# Mutating a minibinder against a PAS domain S-box protein

The target was a PAS domain S-box protein from the Rhizobium/Agrobacterium group, possibly just one domain of it.

Target sequence: MDCPDGRAIRETGYYTWDILENLVCLDKVCAAIFEFSEMEGAEGLPIEAFIEKIAPSDREKIAKAIHDCLLDGTLYHEEYPLVLQSGAMRWVRVDGRMVYDEQGDPVRGIGSMMDVTVERLLTSGLTRQ

Starting minibinder, 63 residues: MNIYEEMEKFLKDNGVSKKLIKAFKENVGKDSLKLKYVLLELFMQFPGNREFRRILREIIEKF

A model of the two together, with the target as the first chain:
């Protein structure tokens, strides 16, 4: 079902990632962006499920970026296109950081995302001139 | 002294399942993305292990 109001979402969604259990939980905004059900978002999904929705040419870069964040605690800031089951084309901007315990183990990822498809299209048109 | 052989030895020495070790070995030099998925799963089994993290970093930096 396609909601007209969903196309105008400028809201930031947020997510958490339980590292040890490998469960990414999403609010409704994040779930809508990635086309996961609200129940799937609430119950949590492995991080690989999100990578599999990323355009194939970007999956390697994103998988590496996730490893870099886990190993070095770098702030995560990536934009990439999604390949969605509906056929919708979306660009997402994802920001995140890892929370580490005193032993240096990442225990939680926290972050946000926005649909930036319109912004990307406008920028692409401007740079093509 | 290949870093992938070093990881394999580490995994065997630390009792990682044969299934995961096989998945690691099968994807070295063949499917870089699938290898990164296996490495994520392994990361979750070795919290706080400095040797694992060092080997993993070297692997991630190669490709």
């Amino acid at each position: 079902m396609d909601c007209p109001d969903g196309r105008a979402i400028r809201e930031t969604g947020y997510y958490t990632w339980d590292i040890l259990e490998n469960l990414v939980c999403l609010d409704k905004v994040c779930a809508a962006i990635f086309e996961f059900s609200e129940m799937e978002g609430a119950e949590g999904l492995p991080i690989e499920a999100f990578i599999e929705k990323i355009a194939p040419s970007d999956r390697e870069k994103i998988a590496k970026a996730i490893h870099d964040c886990l190993l070095d605690g770098t702030l995560y800031h990536e934009e990439y296109p999604l390949v969605l089951q509906s056929g919708a084309m979306r660009w997402v901007r994802v920001d995140g950081r890892m929370v580490y315990d005193e032993q240096g183990d990442p225990v939680r990822g926290i972050g946000s995302m926005m649909d930036v498809t319109v912004e990307r299209l406008l920028t692409s048109g401007l740079t093509r001139q | 002294m290949n870093i992938y052989e070093e990881m394999e030895k580490f995994l065997k020495d630390n009792g990682v399942s044969k299934k995961l070790i096989k998945a690691f070995k099968e994807n070295v030099g063949k499917d870089s993305l699938k290898l990164k998925y296996v490495l994520l799963e392994l990361f979750m089994q070795f919290p706080g292990n400095r040797e694992f993290r060092r080997i993993l970093r070297e692997i991630i930096e190669k490709f």

All structures and outcomes here came from a structural model, so they are plausible predictions that have not been checked by experiment.

The site combined a helical surface of the target with neighbouring strands and loops, mixing acidic and hydrophobic side chains. On binder helix 3, S32, L33 and K36 gathered around target E60, while Y37 lay against target E48 and I51, L40 against H67, F43 against L70 and P106, and M44 against N22. From helix 4, binder R53, L56 and R57 surrounded target L71, and I60 rested on target K64 and H67.

Each candidate was made from, and compared with, the best design so far, called the baseline.

## P47->R

With P47->R, in the binder loop after helix 3, the modelled interface improved greatly. Proline had only grazed target L20 and D105. Arginine lay against L20 and formed salt bridges with target D101 and D105, while binder M44 gained contact with target I19. The arginine's long reach and broad guanidinium group probably suited this acidic loop. The mutation was carried forward.

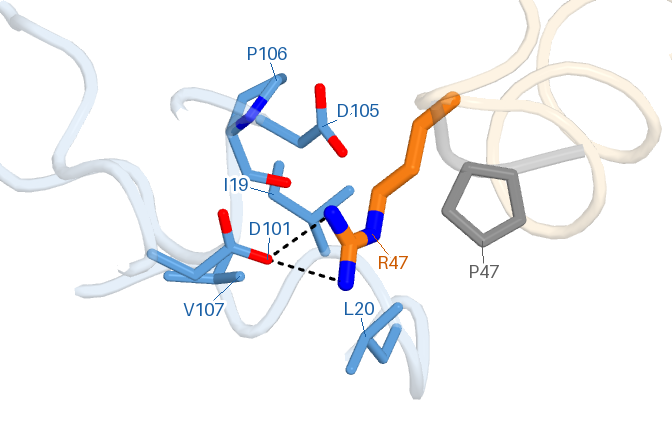
P47->R, with the old side chain gray, the new one orange, and target residues including L20, D101 and D105 blue. Here and below, any dashes link polar atoms that lie close in one sampled model; the text goes by what most predictions agree on, which may be fewer bonds.

## G48->K

The loop mutation G48->K came out far behind in the prediction. Glycine had just brushed target D105, whereas lysine reached target L20 and paired with E21. However, the binder shifted, and its S32 and L33 lost their hydrogen bonds to target E60. The loop may have needed glycine's flexibility to seat the helices.

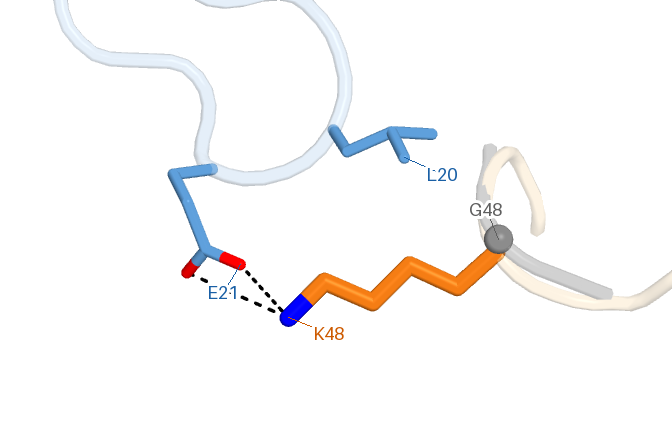
G48->K beside target L20 and E21, with the old binder superimposed on the new pose.

## R47->N

The modelled interface deteriorated sharply with R47->N. Arginine had bridged to target D101 and D105, but with asparagine the binder could not be placed reliably. A short, neutral amide presumably could not replace those interactions.

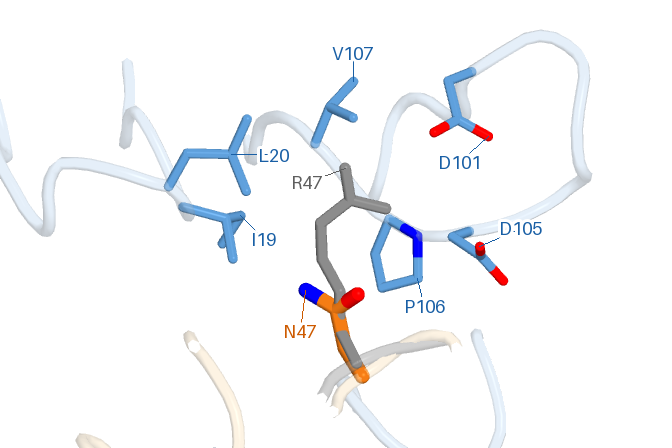
R47->N overlaid on the earlier pose, near target L20, D101 and D105.

## F43->G

F43->G, in helix 3, left the candidate far behind the baseline in the prediction. The ring had covered target L70 and P106, and without it no dependable pose emerged. Glycine removes hydrophobic surface and tends to destabilize helices, and either could have mattered.

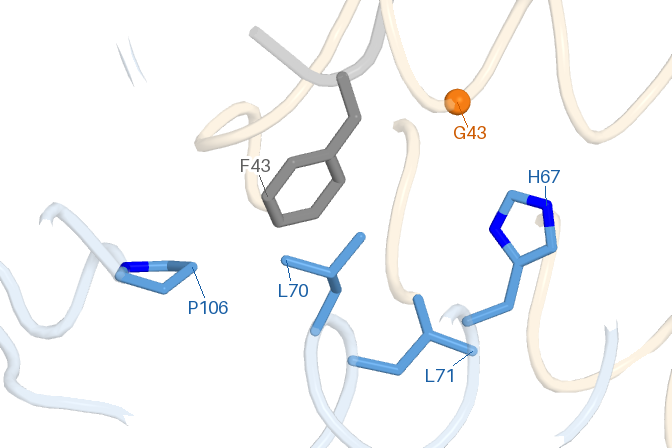
F43->G with target H67, L70, L71 and P106.

## K36->P/Y37->L

Together, K36->P/Y37->L made the modelled interface much worse. Binder K36 had formed a salt bridge with target E60 and lain along A63, K64 and H67, of which proline kept only A63. Binder L37 still met target E48 and I51 but lacked tyrosine's hydrogen bond to E52. Binder S32 and L33 also let go of target E60. Proline within helix 3 was a likely cause, though this pair alone could not establish that.

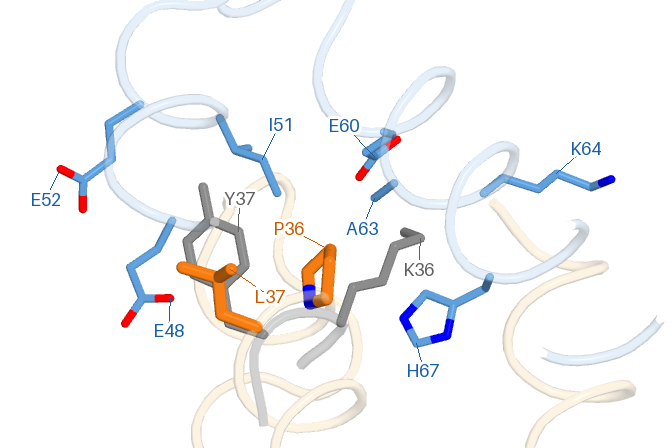
K36->P/Y37->L among target residues including E48, E52, E60 and H67.

## M44->F/R57->E

The candidate carrying M44->F/R57->E fell far behind in the prediction. Binder M44 had touched target W17, I19 and N22, and binder R57 had held target L71 and paired with D72. The variant had no trustworthy placement. Glutamate may have repelled D72, or the rigid ring may have fitted poorly, but the two effects could not be separated.

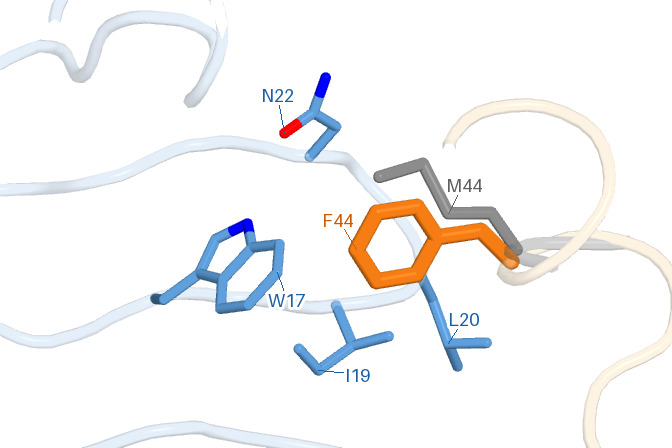
M44->F overlaid on the earlier pose, beside target W17, I19, L20 and N22.

## M44->R

M44->R improved the modelled interface and joined the baseline. At this helix 3 position, arginine kept methionine's contacts with target I19 and N22 and gave up W17. No new salt bridge appeared, so the contacts did not readily explain the gain. A flexible chain with a positive tip may simply have suited the generally acidic surroundings.

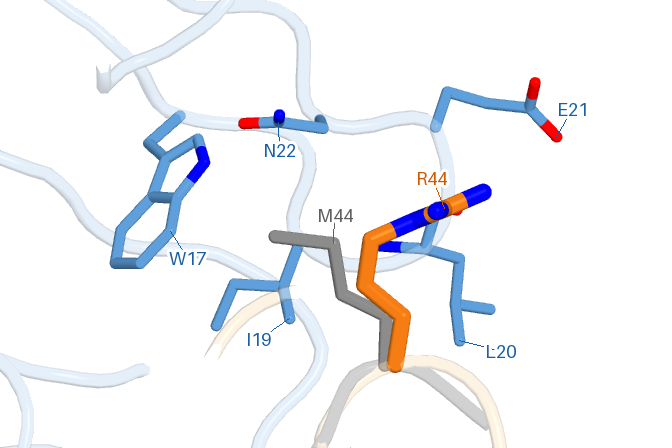
M44->R with target W17, I19, L20, E21 and N22.

## K36->L

A large deterioration of the modelled interface followed K36->L. Leucine settled against target I66 and H67 but could not make lysine's salt bridge to E60. The binder moved, gaining contacts through L33, L39 and L40 while its Y37 lost target E52. The added packing apparently did not compensate for the lost polar interactions.

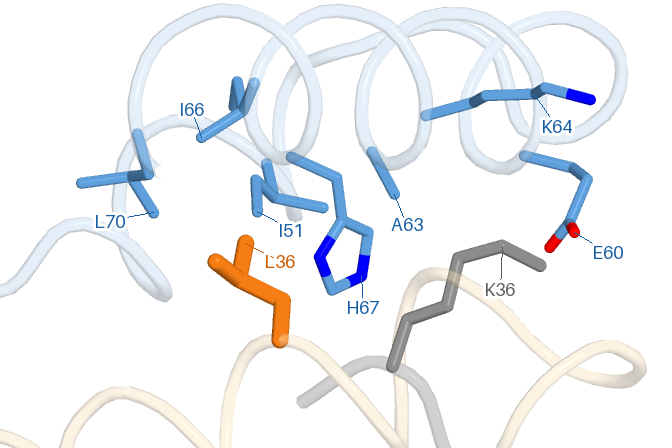
K36->L near target residues including E60, I66 and H67.

## Y37->L

On its own, Y37->L came out about level with the baseline and was not kept. Tyrosine had lain against target E48, I51 and E52 and hydrogen-bonded to E52, whereas leucine only skimmed E48 and I51. Small gains elsewhere, such as binder L40 meeting target I66, may have compensated. The hydrogen bond thus looked dispensable, which pointed to the mutation at position 36 as the main problem in K36->P/Y37->L.

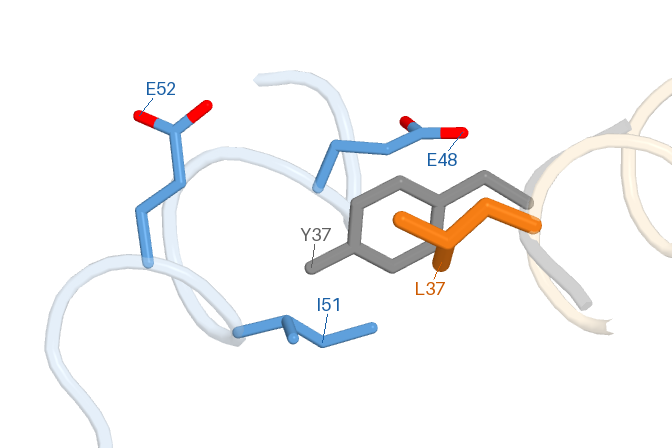
Y37->L facing target E48, I51 and E52.

## R47->K

R47->K put the candidate far behind in the prediction. Like arginine, lysine contacted target L20 and formed salt bridges with D101 and D105, so the contacts did not account for the drop. Arginine can donate hydrogen bonds across a wider, flat group, which perhaps served the two aspartates better. Conserving the charge was not enough.

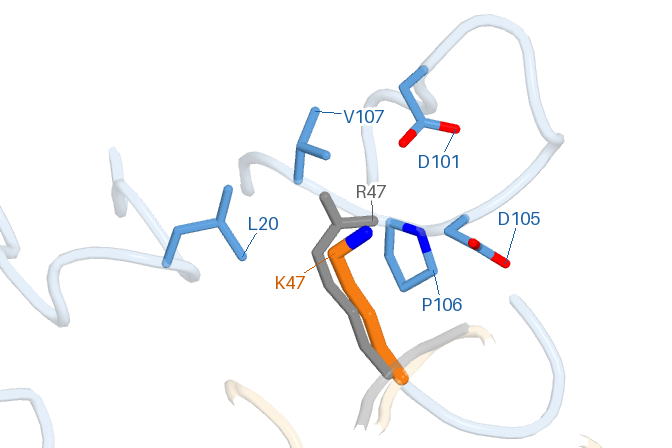
R47->K with target L20, D101, D105, P106 and V107.

## E26->D/F63->I

The pair E26->D/F63->I came out ahead in the prediction, and both mutations were carried forward. Binder position 26, in helix 2, had no lasting target contact before or after. At the binder's C-terminus, F63 had rested on target K64, while isoleucine made no stable contact. Binder E61 now formed a salt bridge with K64, though it also approached the like-charged target D68. Removing the ring may have freed K64 for that pairing, but neither mutation was tested alone.

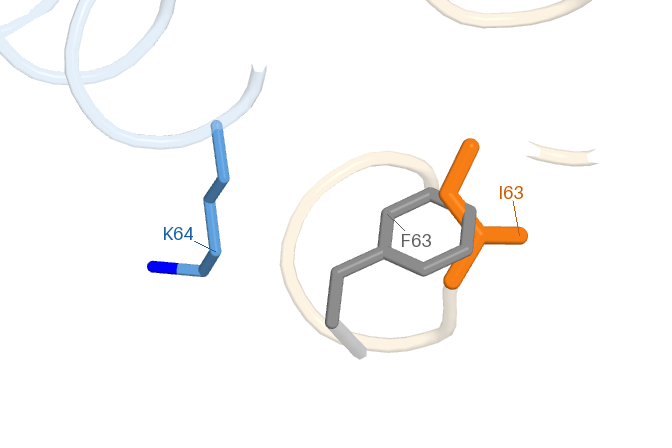
F63->I beside target K64.

## Y37->E

With Y37->E, the modelled interface deteriorated badly. Tyrosine had faced target E48, I51 and E52, and the glutamate variant found no convincing pose. Since leucine had been tolerated here, repulsion from the two target glutamates was a likelier explanation than loss of the ring.

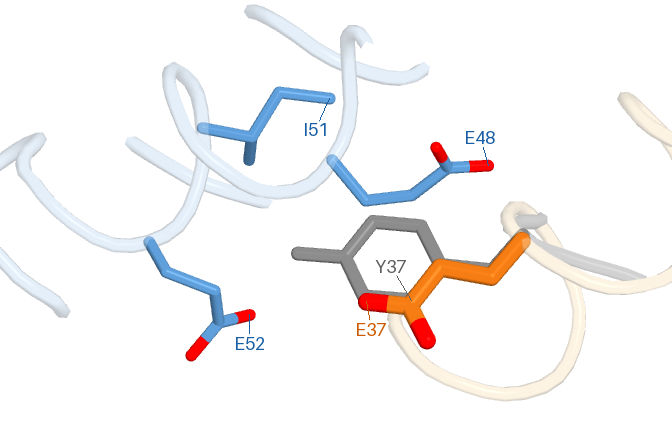
Y37->E overlaid on the earlier pose, facing target E48, I51 and E52.

## R44->E/G48->Y

R44->E/G48->Y trailed the baseline by a wide margin. Binder R44 had lain across target I19, L20 and N22, with G48 scarcely reaching target D105. The variant's position was too uncertain to assign contacts. A negative charge near an acidic surface and a bulky ring replacing a loop glycine were both plausible causes.

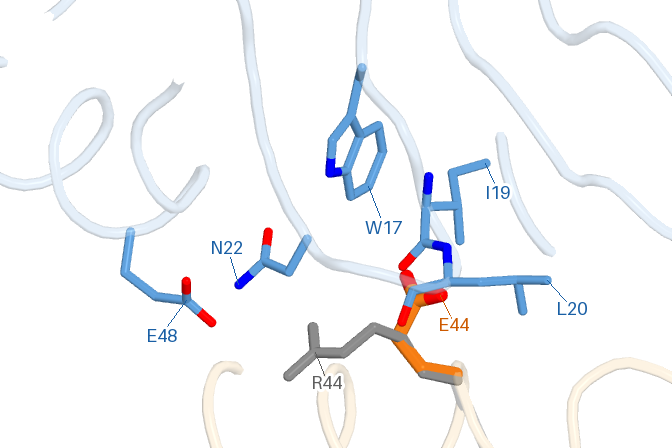
R44->E overlaid on the earlier pose, near target W17, I19, L20, N22 and E48.

## I60->Q

In helix 4, I60->Q caused a steep deterioration of the modelled interface. Isoleucine had rested on target K64 and H67. Glutamine kept H67 and added a hydrogen bond to it, but lost K64, as did binder E61. Hydrophobic packing against the lysine's carbon chain seemed more valuable here than the extra polar bond.

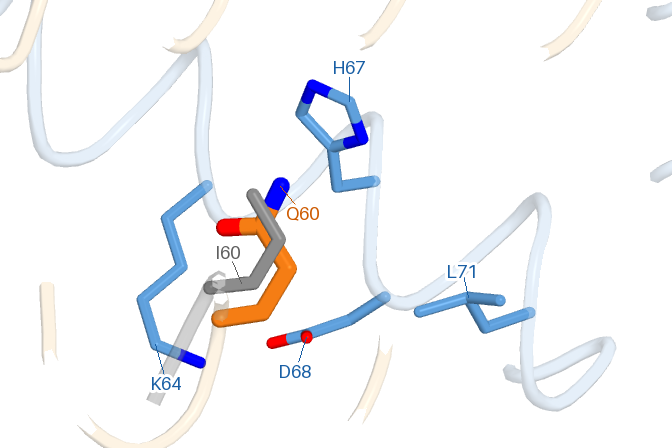
I60->Q with target K64, H67, D68 and L71.

## R53->E

The charge reversal R53->E, also in helix 4, came out far behind. Arginine had leaned on target L71 and hydrogen-bonded to its backbone, while the variant could not be positioned with confidence. Glutamate cannot donate that bond, and it may also have repelled target D105, the arginine's salt-bridge partner in the starting design.

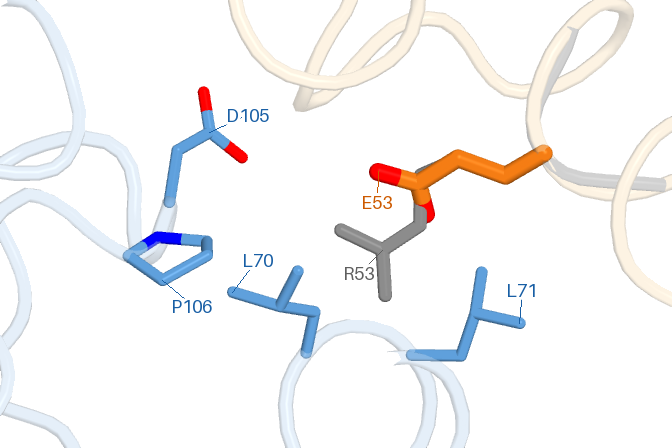
R53->E overlaid on the earlier pose, near target L70, L71, D105 and P106.

## Y37->H/F43->W

The modelled interface deteriorated severely with the helix 3 pair Y37->H/F43->W. Binder Y37 had lain along target E48, I51 and E52, and binder F43 had sat on target L70 and P106. With both rings exchanged, no clear pose remained. Tryptophan may have been too bulky for the space phenylalanine filled, or the more polar histidine a poor partner for I51. Neither was tested alone, so the cause stayed open.

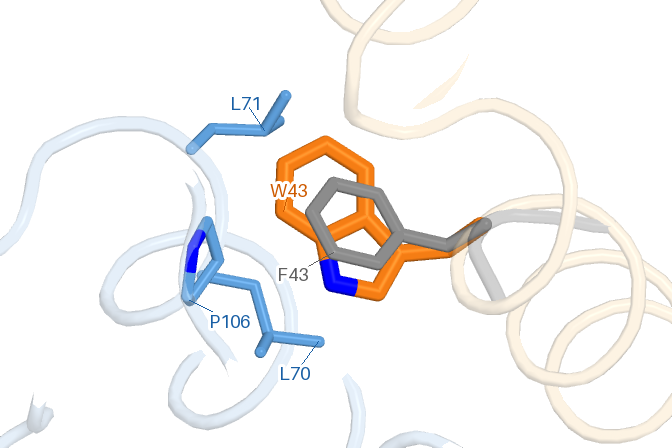
F43->W overlaid on the earlier pose, near target L70, L71 and P106.

## R57->H

The prediction placed R57->H far behind the baseline. Binder R57 had covered target L71 and formed a salt bridge with D72, and no reliable arrangement was found with histidine. Being shorter and mostly uncharged, histidine probably could not do both jobs. This also made the loss of R57 a credible contributor in M44->F/R57->E.

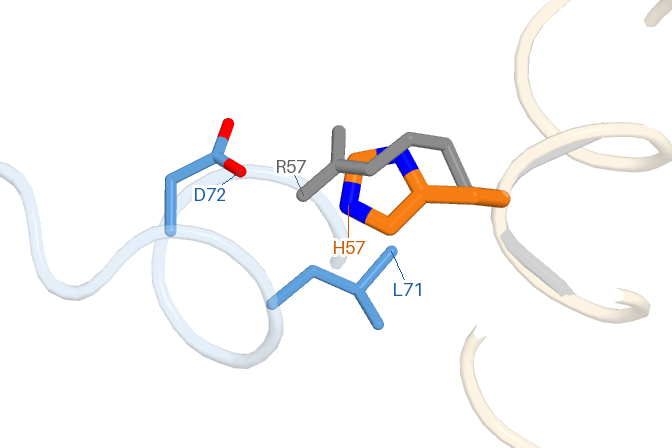
R57->H overlaid on the earlier pose, beside target L71 and D72.

## K36->L/R47->P

K36->L/R47->P came out a long way behind in the prediction. Leucine again met target I66 and H67 in place of lysine's salt bridge to E60. Proline only grazed target Q103 and D105, giving up arginine's pairing with D101 and D105. The binder shifted, and its L33 came away from target R59 and E60. K36->L had already been very costly alone, so proline's share was unclear, although it undid an earlier large gain.

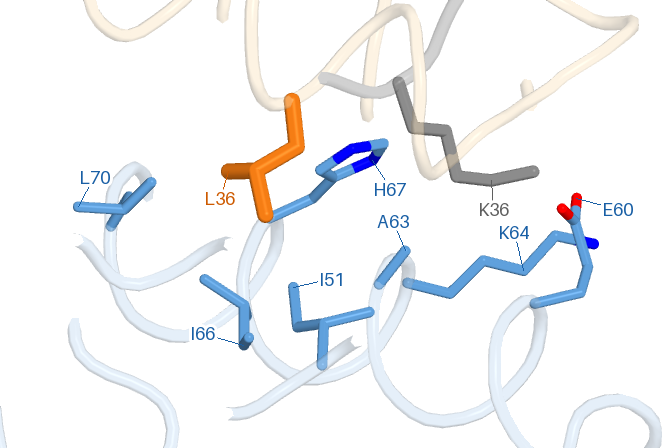
K36->L among target residues including E60, I66 and H67.

## The final design

The best design carried E26->D/M44->R/P47->R/F63->I. It came out far ahead of the start in the prediction, with a confidently modelled interface.

Final sequence: MNIYEEMEKFLKDNGVSKKLIKAFKDNVGKDSLKLKYVLLELFRQFRGNREFRRILREIIEKI

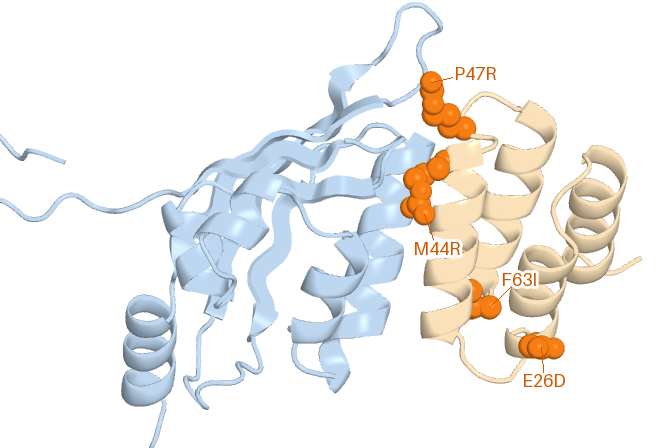
The whole final complex, with the target pale blue, the binder pale orange, and side chains that differ from the start as orange spheres.

## What this target wants from a binder

The predictions favored positive side chains placed against the target's acidic residues. Binder position 47 did best with arginine, bridging target D101 and D105, and even lysine was no substitute. Binder K36 paired with target E60, binder R57 with target D72, and binder R53 held the backbone of target L71. Arginine also outperformed methionine at binder position 44.

Between these charges, the predictions favored hydrophobic packing, with binder F43 on target L70 and P106 and binder I60 on target K64 and H67. Binder position 37 accepted tyrosine or leucine. Binder S32, L33, L40 and L56 also lined the interface but were never varied.

The predictions argued against glutamate at binder positions 37 and 53, and probably at 44 and 57, where it was tried only alongside another mutation. They also argued against glycine or proline within the contacting stretch of helix 3, and against large side chains in place of the binder's loop glycine, G48.